# Antibody substitutions against an HTH LytTR-type domain

The antibody Fv covered a surface of the HTH LytTR-type domain-containing protein from Cytophagales made mostly of strands, with short loops alongside. This surface combined a hydrophobic patch, exposed backbone and several charged side chains. All structures and binding effects here were computed, and experiments might show something different.

Target sequence: MNNNIIPIGSRKKVPSEDILYLQSDLNYTKVFLVNGQMIFSSTTLKIIESRLAENPEFLRINRGLVINRQHVKTYQEASVELSNKLSFKVSRRRKPFLQTSL

Starting antibody: VH: EVQLVESGGGLVQPGRSLRLSCTASGFTFSNYYMSWVRQAPGKGLEWVAEIRNKAHSYHTEYAESVKGRFTISRDDSKSIVYLQMNSLRTEDTALYYCTREDQLEVEEIDIYFPTYDVWGKGTTVTVSS VL: DIQMTQSPSSVSASVGDRVTITCRASQSVSSSLNWYQQKPGKAPKLLIYAADQLHSGVPSRFSGSGSGTDFTLTISSLQPEDFASYFCQQMYQPPYTFGGGTKVEME

This is the structural model for those sequences.
Amino acid sequence: MNNNIIPIGSRKKVPSEDILYLQSDLNYTKVFLVNGQMIFSSTTLKIIESRLAENPEFLRINRGLVINRQHVKTYQEASVELSNKLSFKVSRRRKPFLQTSL
Amino acid sequence: EVQLVESGGGLVQPGRSLRLSCTASGFTFSNYYMSWVRQAPGKGLEWVAEIRNKAHSYHTEYAESVKGRFTISRDDSKSIVYLQMNSLRTEDTALYYCTREDQLEVEEIDIYFPTYDVWGKGTTVTVSS
Amino acid sequence: DIQMTQSPSSVSASVGDRVTITCRASQSVSSSLNWYQQKPGKAPKLLIYAADQLHSGVPSRFSGSGSGTDFTLTISSLQPEDFASYFCQQMYQPPYTFGGGTKVEME
């Protein structure tokens, strides 16, 4: 029914459209929401990313960041701008993949 | 030297129009977003409008208080940003600053944050009967 | 709209004092919070971006902290050139609102 609901750890689930991006913080993950709130998860970014296998809107852009494609405003060269005006650096390794996905 | 120089301010009656210009120098103007911020006498700062660059389709945003009356535009060949102000009201009386919006990196996280890193000296608009 | 409440509105201080200015957002702005300094008759000057990042050329006695809704600008040892007004600004979503300002003046 709600297959766009993302489990982010600690029994918390968030609609996919509410997530702007996820940021690695050592063994934790910061989940940044469109409303400006941040959810701190004890689950690593690597593990959360594995849970997103059926959610192609989430794209790993470098070792510390996963973005939500639904909120991308522009993609230019080595950076991606989201709806919150932040721009995110894309690693050289990920650049060819994101040029075809965005 | 990076500079922004505003011009076109003056004394006008309510309901009239005025066009502000901001001439940029010392940087590659076409790479930056530009904004107008105003400061009424004895008051704080109020964002007015933003225009993005060509790479972002010159997208514009406006404060609700000016939407429909003010138009921001730019001429990249002349390095000028404009503010066309129509149907002026007494509450539009302010010092109008032109600003450059830059994206500054936080290297630890590979994220760039928006700032107003360059400001002009402003041009005064007075709307009075 | 996101309202930015800045306090105090003014502070009287002496050279060498530690000065703390706070800024509170009506809803979370994450870390998209800038601090500006404005001297009388001059344009604002960027001090801090991303809540806690010192802009190039700004003295290390300035520091910023906070995230979400509560932010602080600190001047660790006030210098004569620091008597000015200070403004916070969120750039998380339009309108990109400023705080009402804090005037730091000589005691």

Antibody residues are marked HC (heavy chain) or LC (light chain) and numbered sequentially along each chain. Every step was made on the current lead, the best design up to that point, beginning with the starting antibody.

## Step 1: HC arginine 52 to lysine

The model predicted greatly impaired binding for this CDR-H2 substitution. HC Arg52 had formed a salt bridge with target Glu81, close to the like charge of target Lys85. With lysine, the antibody could not be placed reliably. Since the charge was conserved, arginine's reach or broad guanidinium group may have mattered. The starting design remained the current lead.

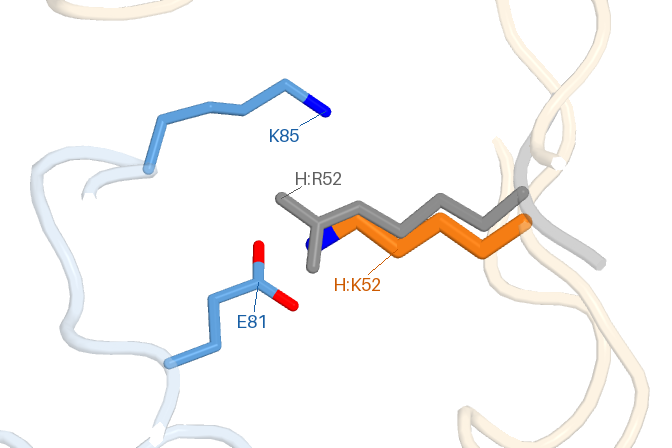
HC arginine 52 to lysine, with the old side chain gray, the new one orange, and target Glu81 and Lys85 blue. Here and below, any dashes link polar atoms that lie close in one sampled model; the text follows the consensus of the predictions, so the two can differ.

## Step 2: LC tyrosine 96 to glutamate

Predicted engagement of the target by this CDR-L3 variant persisted about unchanged. LC Tyr96 had rested against target Lys85, and glutamate made a salt bridge to it instead. The cost of drawing a carboxylate out of water may have offset the new attraction. The substitution was not kept.

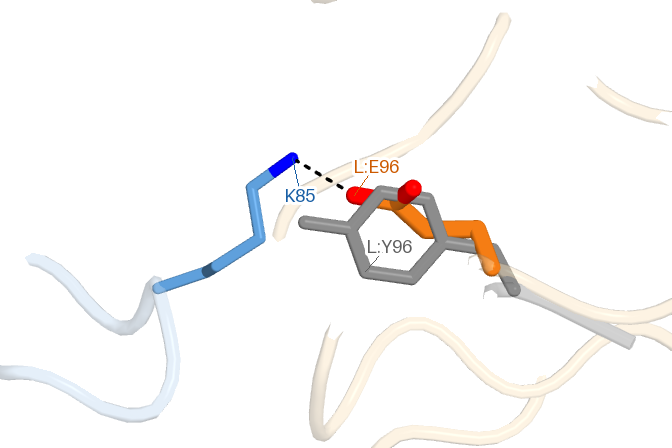
LC tyrosine 96 to glutamate, beside target Lys85.

## Step 3: HC alanine 55 to proline, HC tyrosine 112 to phenylalanine, LC tyrosine 96 to leucine

With these substitutions present, the antibody's modelled hold tightened. In CDR-H2, HC Pro55 packed against target Gln76, which alanine had only grazed. In CDR-H3, HC Phe112 kept the packing and backbone hydrogen bond with target Ser87 but lost tyrosine's contact with target Lys89. LC Leu96 lay against target Lys85, as tyrosine had. Proline may have steadied its loop, although no substitution could be credited alone. All three entered the current lead.

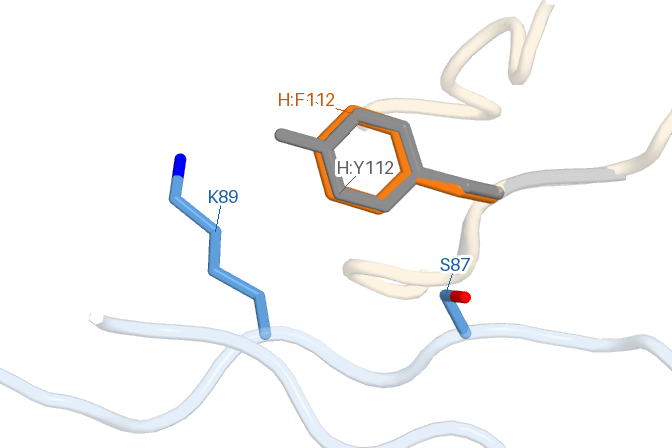
HC tyrosine 112 to phenylalanine, with target Ser87 and Lys89.

## Step 4: HC glutamine 103 to histidine

Model output for this CDR-H3 substitution showed essentially unaltered binding. HC Gln103 had only brushed target Lys85 and Ser87, whereas histidine hydrogen-bonded to Ser87 and the Lys85 backbone. Those bonds may simply have replaced bonds to water. Glutamine stayed.

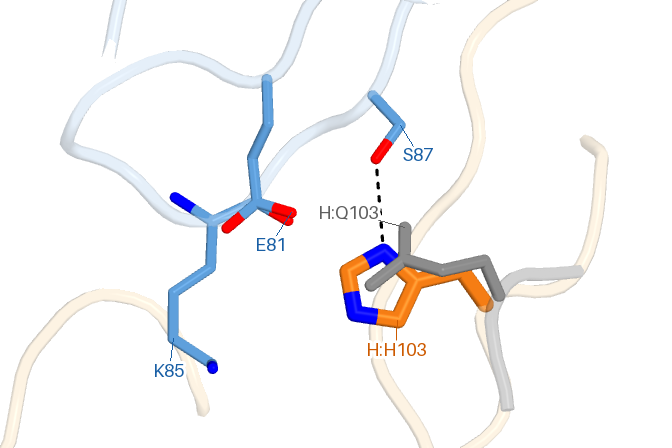
HC glutamine 103 to histidine, near target Glu81, Lys85 and Ser87.

## Step 5: HC proline 55 to tyrosine, LC serine 30 to aspartate, LC tyrosine 92 to asparagine

Computed engagement by this variant waned sharply. LC Tyr92 in CDR-L3 had hydrogen-bonded to the backbone of target Leu33, Val34 and Gly36 and leaned on Gly36 and Asn84. The shorter asparagine made only glancing contacts, a plausible cause of the decline. HC Tyr55 still met target Gln76, and LC Asp30 in CDR-L1 settled against target Phe32. Elsewhere, HC Gln103 gained a hydrogen bond to target Ser87, while HC Asp110 lost its packing against target Lys89. The set was discarded.

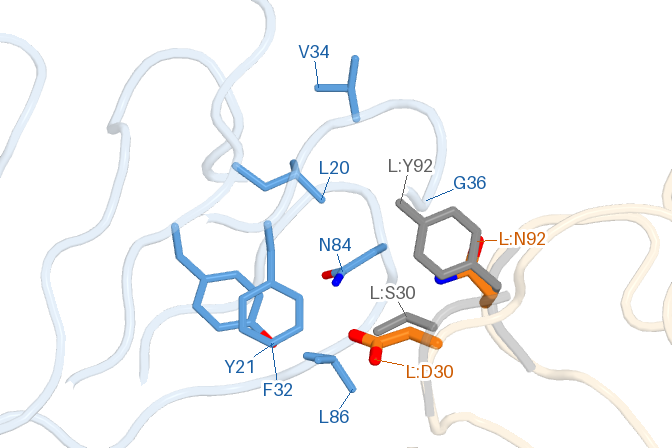
LC tyrosine 92 to asparagine and serine 30 to aspartate, with target residues including Phe32, Val34, Gly36 and Asn84.

## Step 6: HC tyrosine 116 to leucine

With leucine at this CDR-H3 position, the predicted hold stayed about the same. Neither side chain made lasting contact with the target, which probably explained the indifference. The current lead kept tyrosine.

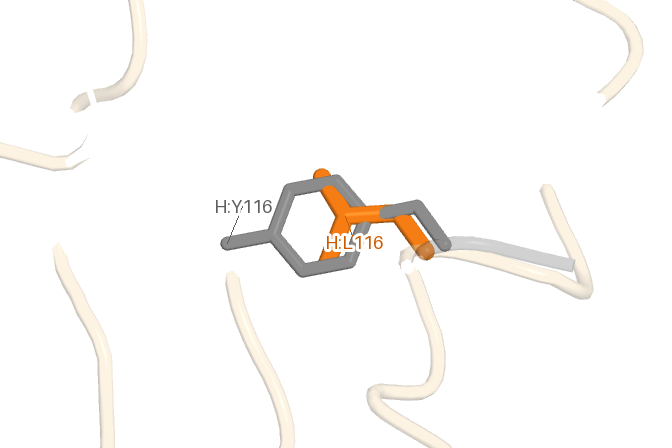
HC tyrosine 116 to leucine, with no target residue near enough to draw.

## Step 7: HC glutamate 101 to leucine, HC aspartate 110 to asparagine, LC methionine 91 to alanine

The model returned severely impaired binding for this combination. In CDR-H3, HC Leu101 gave up glutamate's salt bridge to target Lys85, while HC Asn110 preserved the packing and backbone bond with target Lys89. LC Ala91, like methionine, skimmed target Asn84 and Lys85. New contacts from HC Gln103 to target Ser87 and LC Pro94 to target Lys85 did not compensate. Removing negative charge near the lysines was a likely cost, and nothing was carried forward.

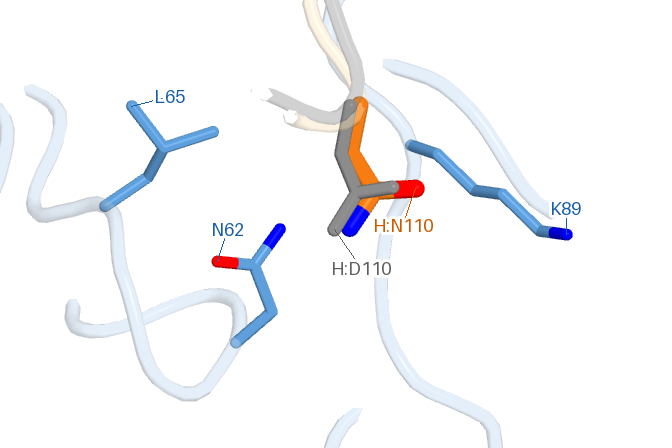
HC aspartate 110 to asparagine, with target Asn62, Leu65 and Lys89.

## Step 8: HC histidine 56 to alanine, HC isoleucine 109 to glutamine, HC isoleucine 111 to phenylalanine, LC leucine 96 to tyrosine

Predicted engagement fell steeply in this variant. In the current lead, HC Ile111 of CDR-H3 nestled among target Tyr21, Leu65, Leu86 and Phe88. HC His56, HC Ile109 and LC Leu96 touched target Thr74, Gln23 and Lys85, respectively. Phenylalanine may have crowded the hydrophobic patch, but the variant's placement was too uncertain to tell. It was dropped.

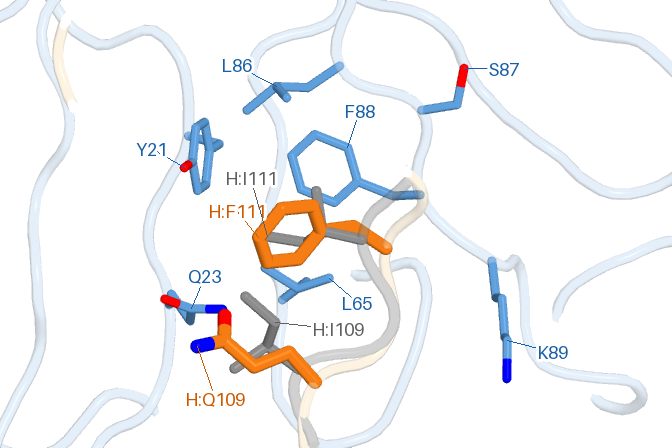
HC isoleucine 111 to phenylalanine and isoleucine 109 to glutamine, with target residues including Tyr21, Gln23, Leu65 and Phe88.

## Step 9: HC aspartate 110 to tyrosine, HC phenylalanine 112 to asparagine, LC serine 28 to asparagine, LC serine 32 to glycine

Once these substitutions were present, the computed hold loosened greatly. HC Asp110 and Phe112 had paired backbone to backbone with target Lys89 and Ser87, as neighbouring strands do. In CDR-L1, LC Ser28 had bonded to the target Gly36 backbone, and LC Ser32 had grazed target Leu86. No trustworthy arrangement of the complex emerged, so disrupted strand pairing was only a guess. The current lead stood.

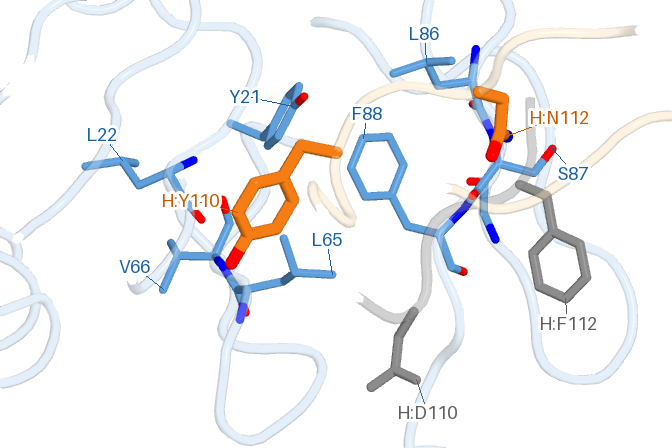
HC aspartate 110 to tyrosine and phenylalanine 112 to asparagine, laid onto the earlier design's pose near target Tyr21, Leu65, Ser87 and Phe88.

## Step 10: HC isoleucine 109 to threonine

Model output for this CDR-H3 substitution indicated improved binding. HC Ile109 had pressed against target Gln23, whereas threonine only brushed Gln23 and Leu65. HC Arg52 also gained contact with target Lys73. A smaller, more polar side chain may have suited the rim of the hydrophobic patch, though the contacts offered no clear explanation. HC Thr109 joined the current lead.

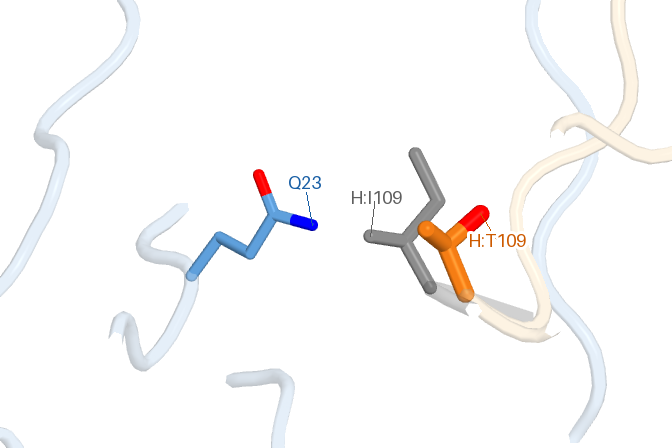
HC isoleucine 109 to threonine, beside target Gln23.

## Step 11: HC histidine 56 to valine

Modelled engagement by this CDR-H2 variant remained much as before. Valine kept histidine's packing against target Thr74 but lost the hydrogen bond, and HC Arg52 lost its contact with target Lys73. Neither interaction seemed essential. The substitution was not adopted at this step.

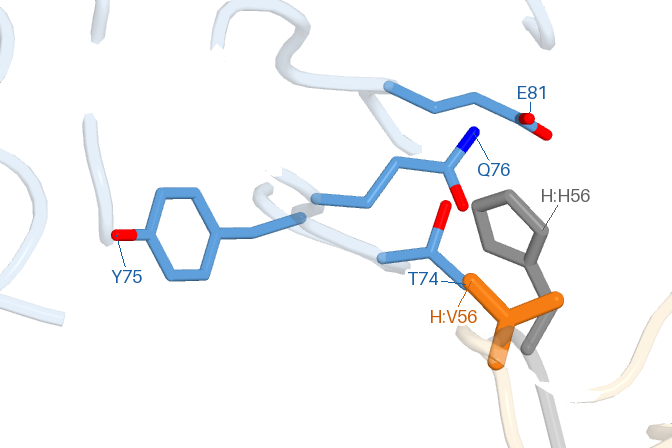
HC histidine 56 to valine, with target Thr74, Tyr75, Gln76 and Glu81.

## Step 12: HC histidine 59 to aspartate, HC aspartate 110 to glutamine, HC phenylalanine 113 to leucine, LC tyrosine 92 to asparagine

With this set in place, the predicted hold slackened markedly. LC Asn92 again forfeited tyrosine's bonds to the target backbone at Leu33, Val34 and Gly36. HC Gln110 kept the backbone bond to target Lys89 and traded packing there for a hydrogen bond to target Asn62. HC Leu113 still lay against target Leu86. In CDR-H2, HC Asp59 grazed target Thr74 instead of Lys73, which gained a salt bridge from HC Glu61. The echo of step 5 suggested, without isolating it, that LC Tyr92 mattered. The set was rejected.

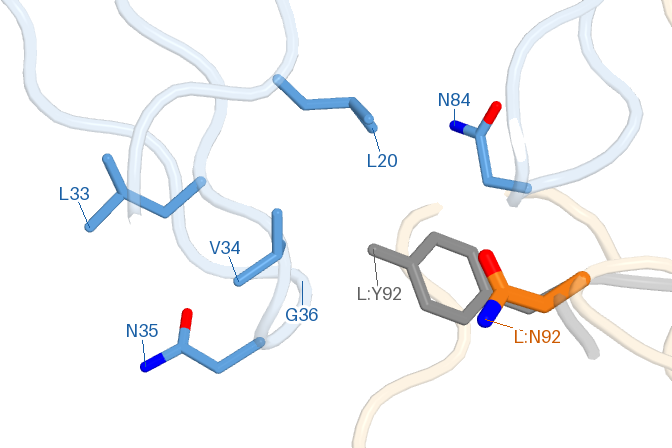
LC tyrosine 92 to asparagine, with target residues including Leu33, Val34, Gly36 and Asn84.

## Step 13: HC aspartate 110 to valine

The model reported impaired binding for this substitution. HC Val110 retained both the backbone bond and the packing with target Lys89, so the contacts did not explain the loss. Aspartate may have attracted that lysine even without a salt bridge, and it stayed in the current lead.

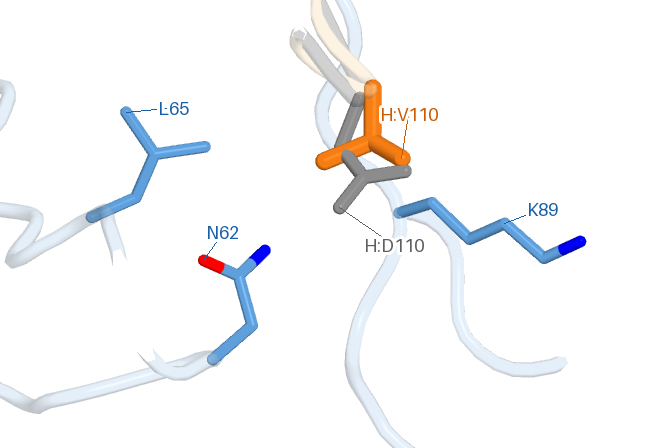
HC aspartate 110 to valine, with target Asn62, Leu65 and Lys89.

## Step 14: HC histidine 56 to valine, HC glutamate 108 to glycine, HC aspartate 117 to glycine, LC aspartate 52 to serine

Predicted engagement of the target by this variant intensified. HC Val56 again packed against target Thr74 without a hydrogen bond. HC positions 108 and 117 in CDR-H3 and LC position 52 in CDR-L2 had no persistent target contact before or after. Elsewhere, HC Tyr33 gained packing against target Glu81 and HC Gln103 bonded to target Ser87, while HC Arg52 left target Lys73.

Because valine alone had been neutral, removing the acidic side chains probably contributed, perhaps through loop shape or overall charge. All four substitutions passed into the current lead.

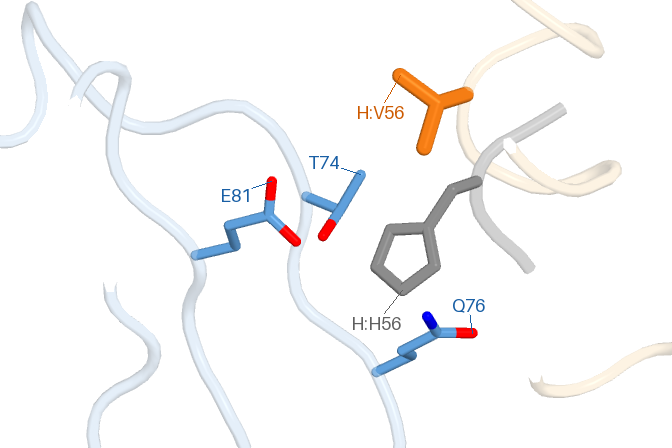
HC histidine 56 to valine, near target Thr74, Gln76 and Glu81.

## Step 15: HC isoleucine 111 to lysine

With lysine at this CDR-H3 position, the modelled hold loosened. HC Lys111 still touched target Tyr21 and Phe88 and reached Gln23 with a hydrogen bond, but it lost isoleucine's packing against target Leu65 and Leu86. A slender, charged side chain presumably filled the hydrophobic patch less well. Isoleucine was retained.

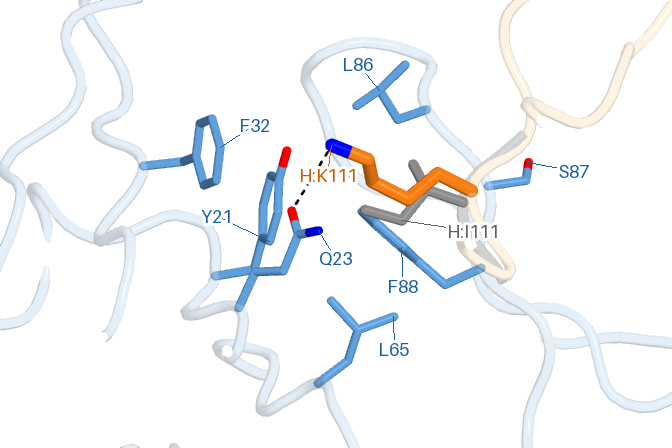
HC isoleucine 111 to lysine, with target residues including Tyr21, Gln23, Leu65, Leu86 and Phe88.

## Step 16: HC proline 55 to leucine, HC glutamate 101 to aspartate, LC leucine 96 to proline

Model output for this combination showed heavily impaired binding. HC Leu55 maintained contact with target Gln76, but target Lys85 lost both the salt bridge from HC position 101 and the packing from LC position 96. HC Tyr33 also stopped packing against target Glu81. Aspartate appeared too short to reach the lysine, though its share of the loss was not isolated. None of the substitutions was kept.

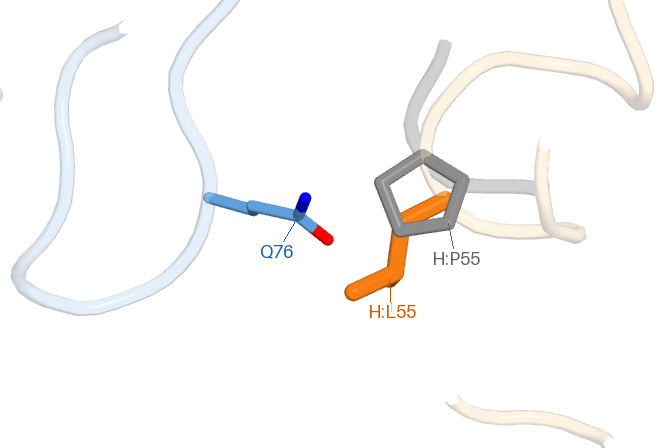
HC proline 55 to leucine beside target Gln76, with the old binder laid onto the new pose.

## Step 17: HC glutamate 50 to glutamine, HC proline 55 to threonine, HC aspartate 110 to tryptophan

Computed engagement by this variant weakened greatly. In CDR-H2, neutral HC Gln50 lost glutamate's salt bridge to target Lys85. HC Thr55 added a hydrogen bond to target Gln76, and HC Trp110 spread onto target Asn62 and Ser91 while keeping the Lys89 contacts. The lost charges may have outweighed these additions. The current lead was unchanged.

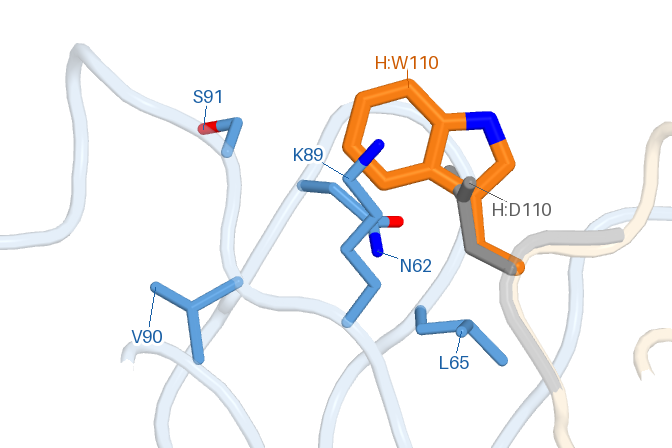
HC aspartate 110 to tryptophan, with target residues including Asn62, Lys89 and Ser91.

## The resulting design and the target's preferences

The design from step 14 was the best overall, with a confidently modelled interface and far better predicted binding than the start. It carried HC Pro55, Val56, Gly108, Thr109, Phe112 and Gly117, together with LC Ser52 and Leu96.

Final antibody: VH: EVQLVESGGGLVQPGRSLRLSCTASGFTFSNYYMSWVRQAPGKGLEWVAEIRNKPVSYHTEYAESVKGRFTISRDDSKSIVYLQMNSLRTEDTALYYCTREDQLEVEGTDIFFPTYGVWGKGTTVTVSS VL: DIQMTQSPSSVSASVGDRVTITCRASQSVSSSLNWYQQKPGKAPKLLIYAASQLHSGVPSRFSGSGSGTDFTLTISSLQPEDFASYFCQQMYQPPLTFGGGTKVEME

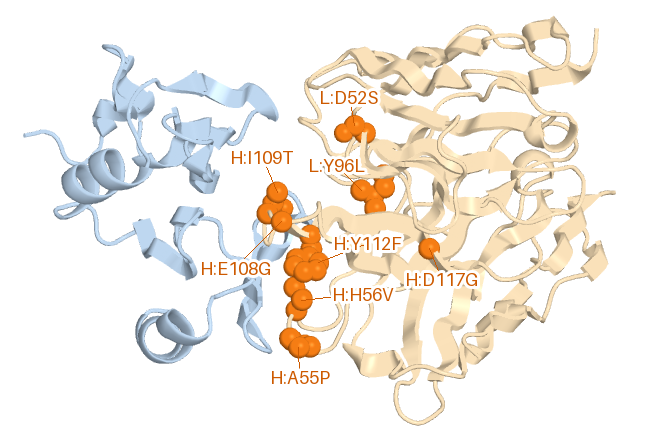
The whole final complex, with the target pale blue, the binder pale orange and side chains that differ from the start as orange spheres.

The predictions favored a CDR-H3 whose backbone paired with target Ser87 and Lys89, with a branched hydrophobic HC Ile111 in the Tyr21, Leu65, Leu86 and Phe88 patch. Beside it, they preferred acidic HC Asp110 and small, polar HC Thr109. They also favored glutamates at HC positions 50 and 101 for target Lys85, arginine at HC position 52 for target Glu81, and LC Tyr92 reaching the target backbone around Val34. The evidence for those glutamates and that tyrosine came only from combined substitutions. HC positions 56, 103 and 116 and LC position 96 each tolerated a replacement.

The changes to avoid, by these predictions, were lysine at HC position 52 or 111, neutralizing or shortening the acids facing target Lys85 and Lys89, and shrinking LC Tyr92. Extra hydrogen bonds elsewhere did not make up for such losses.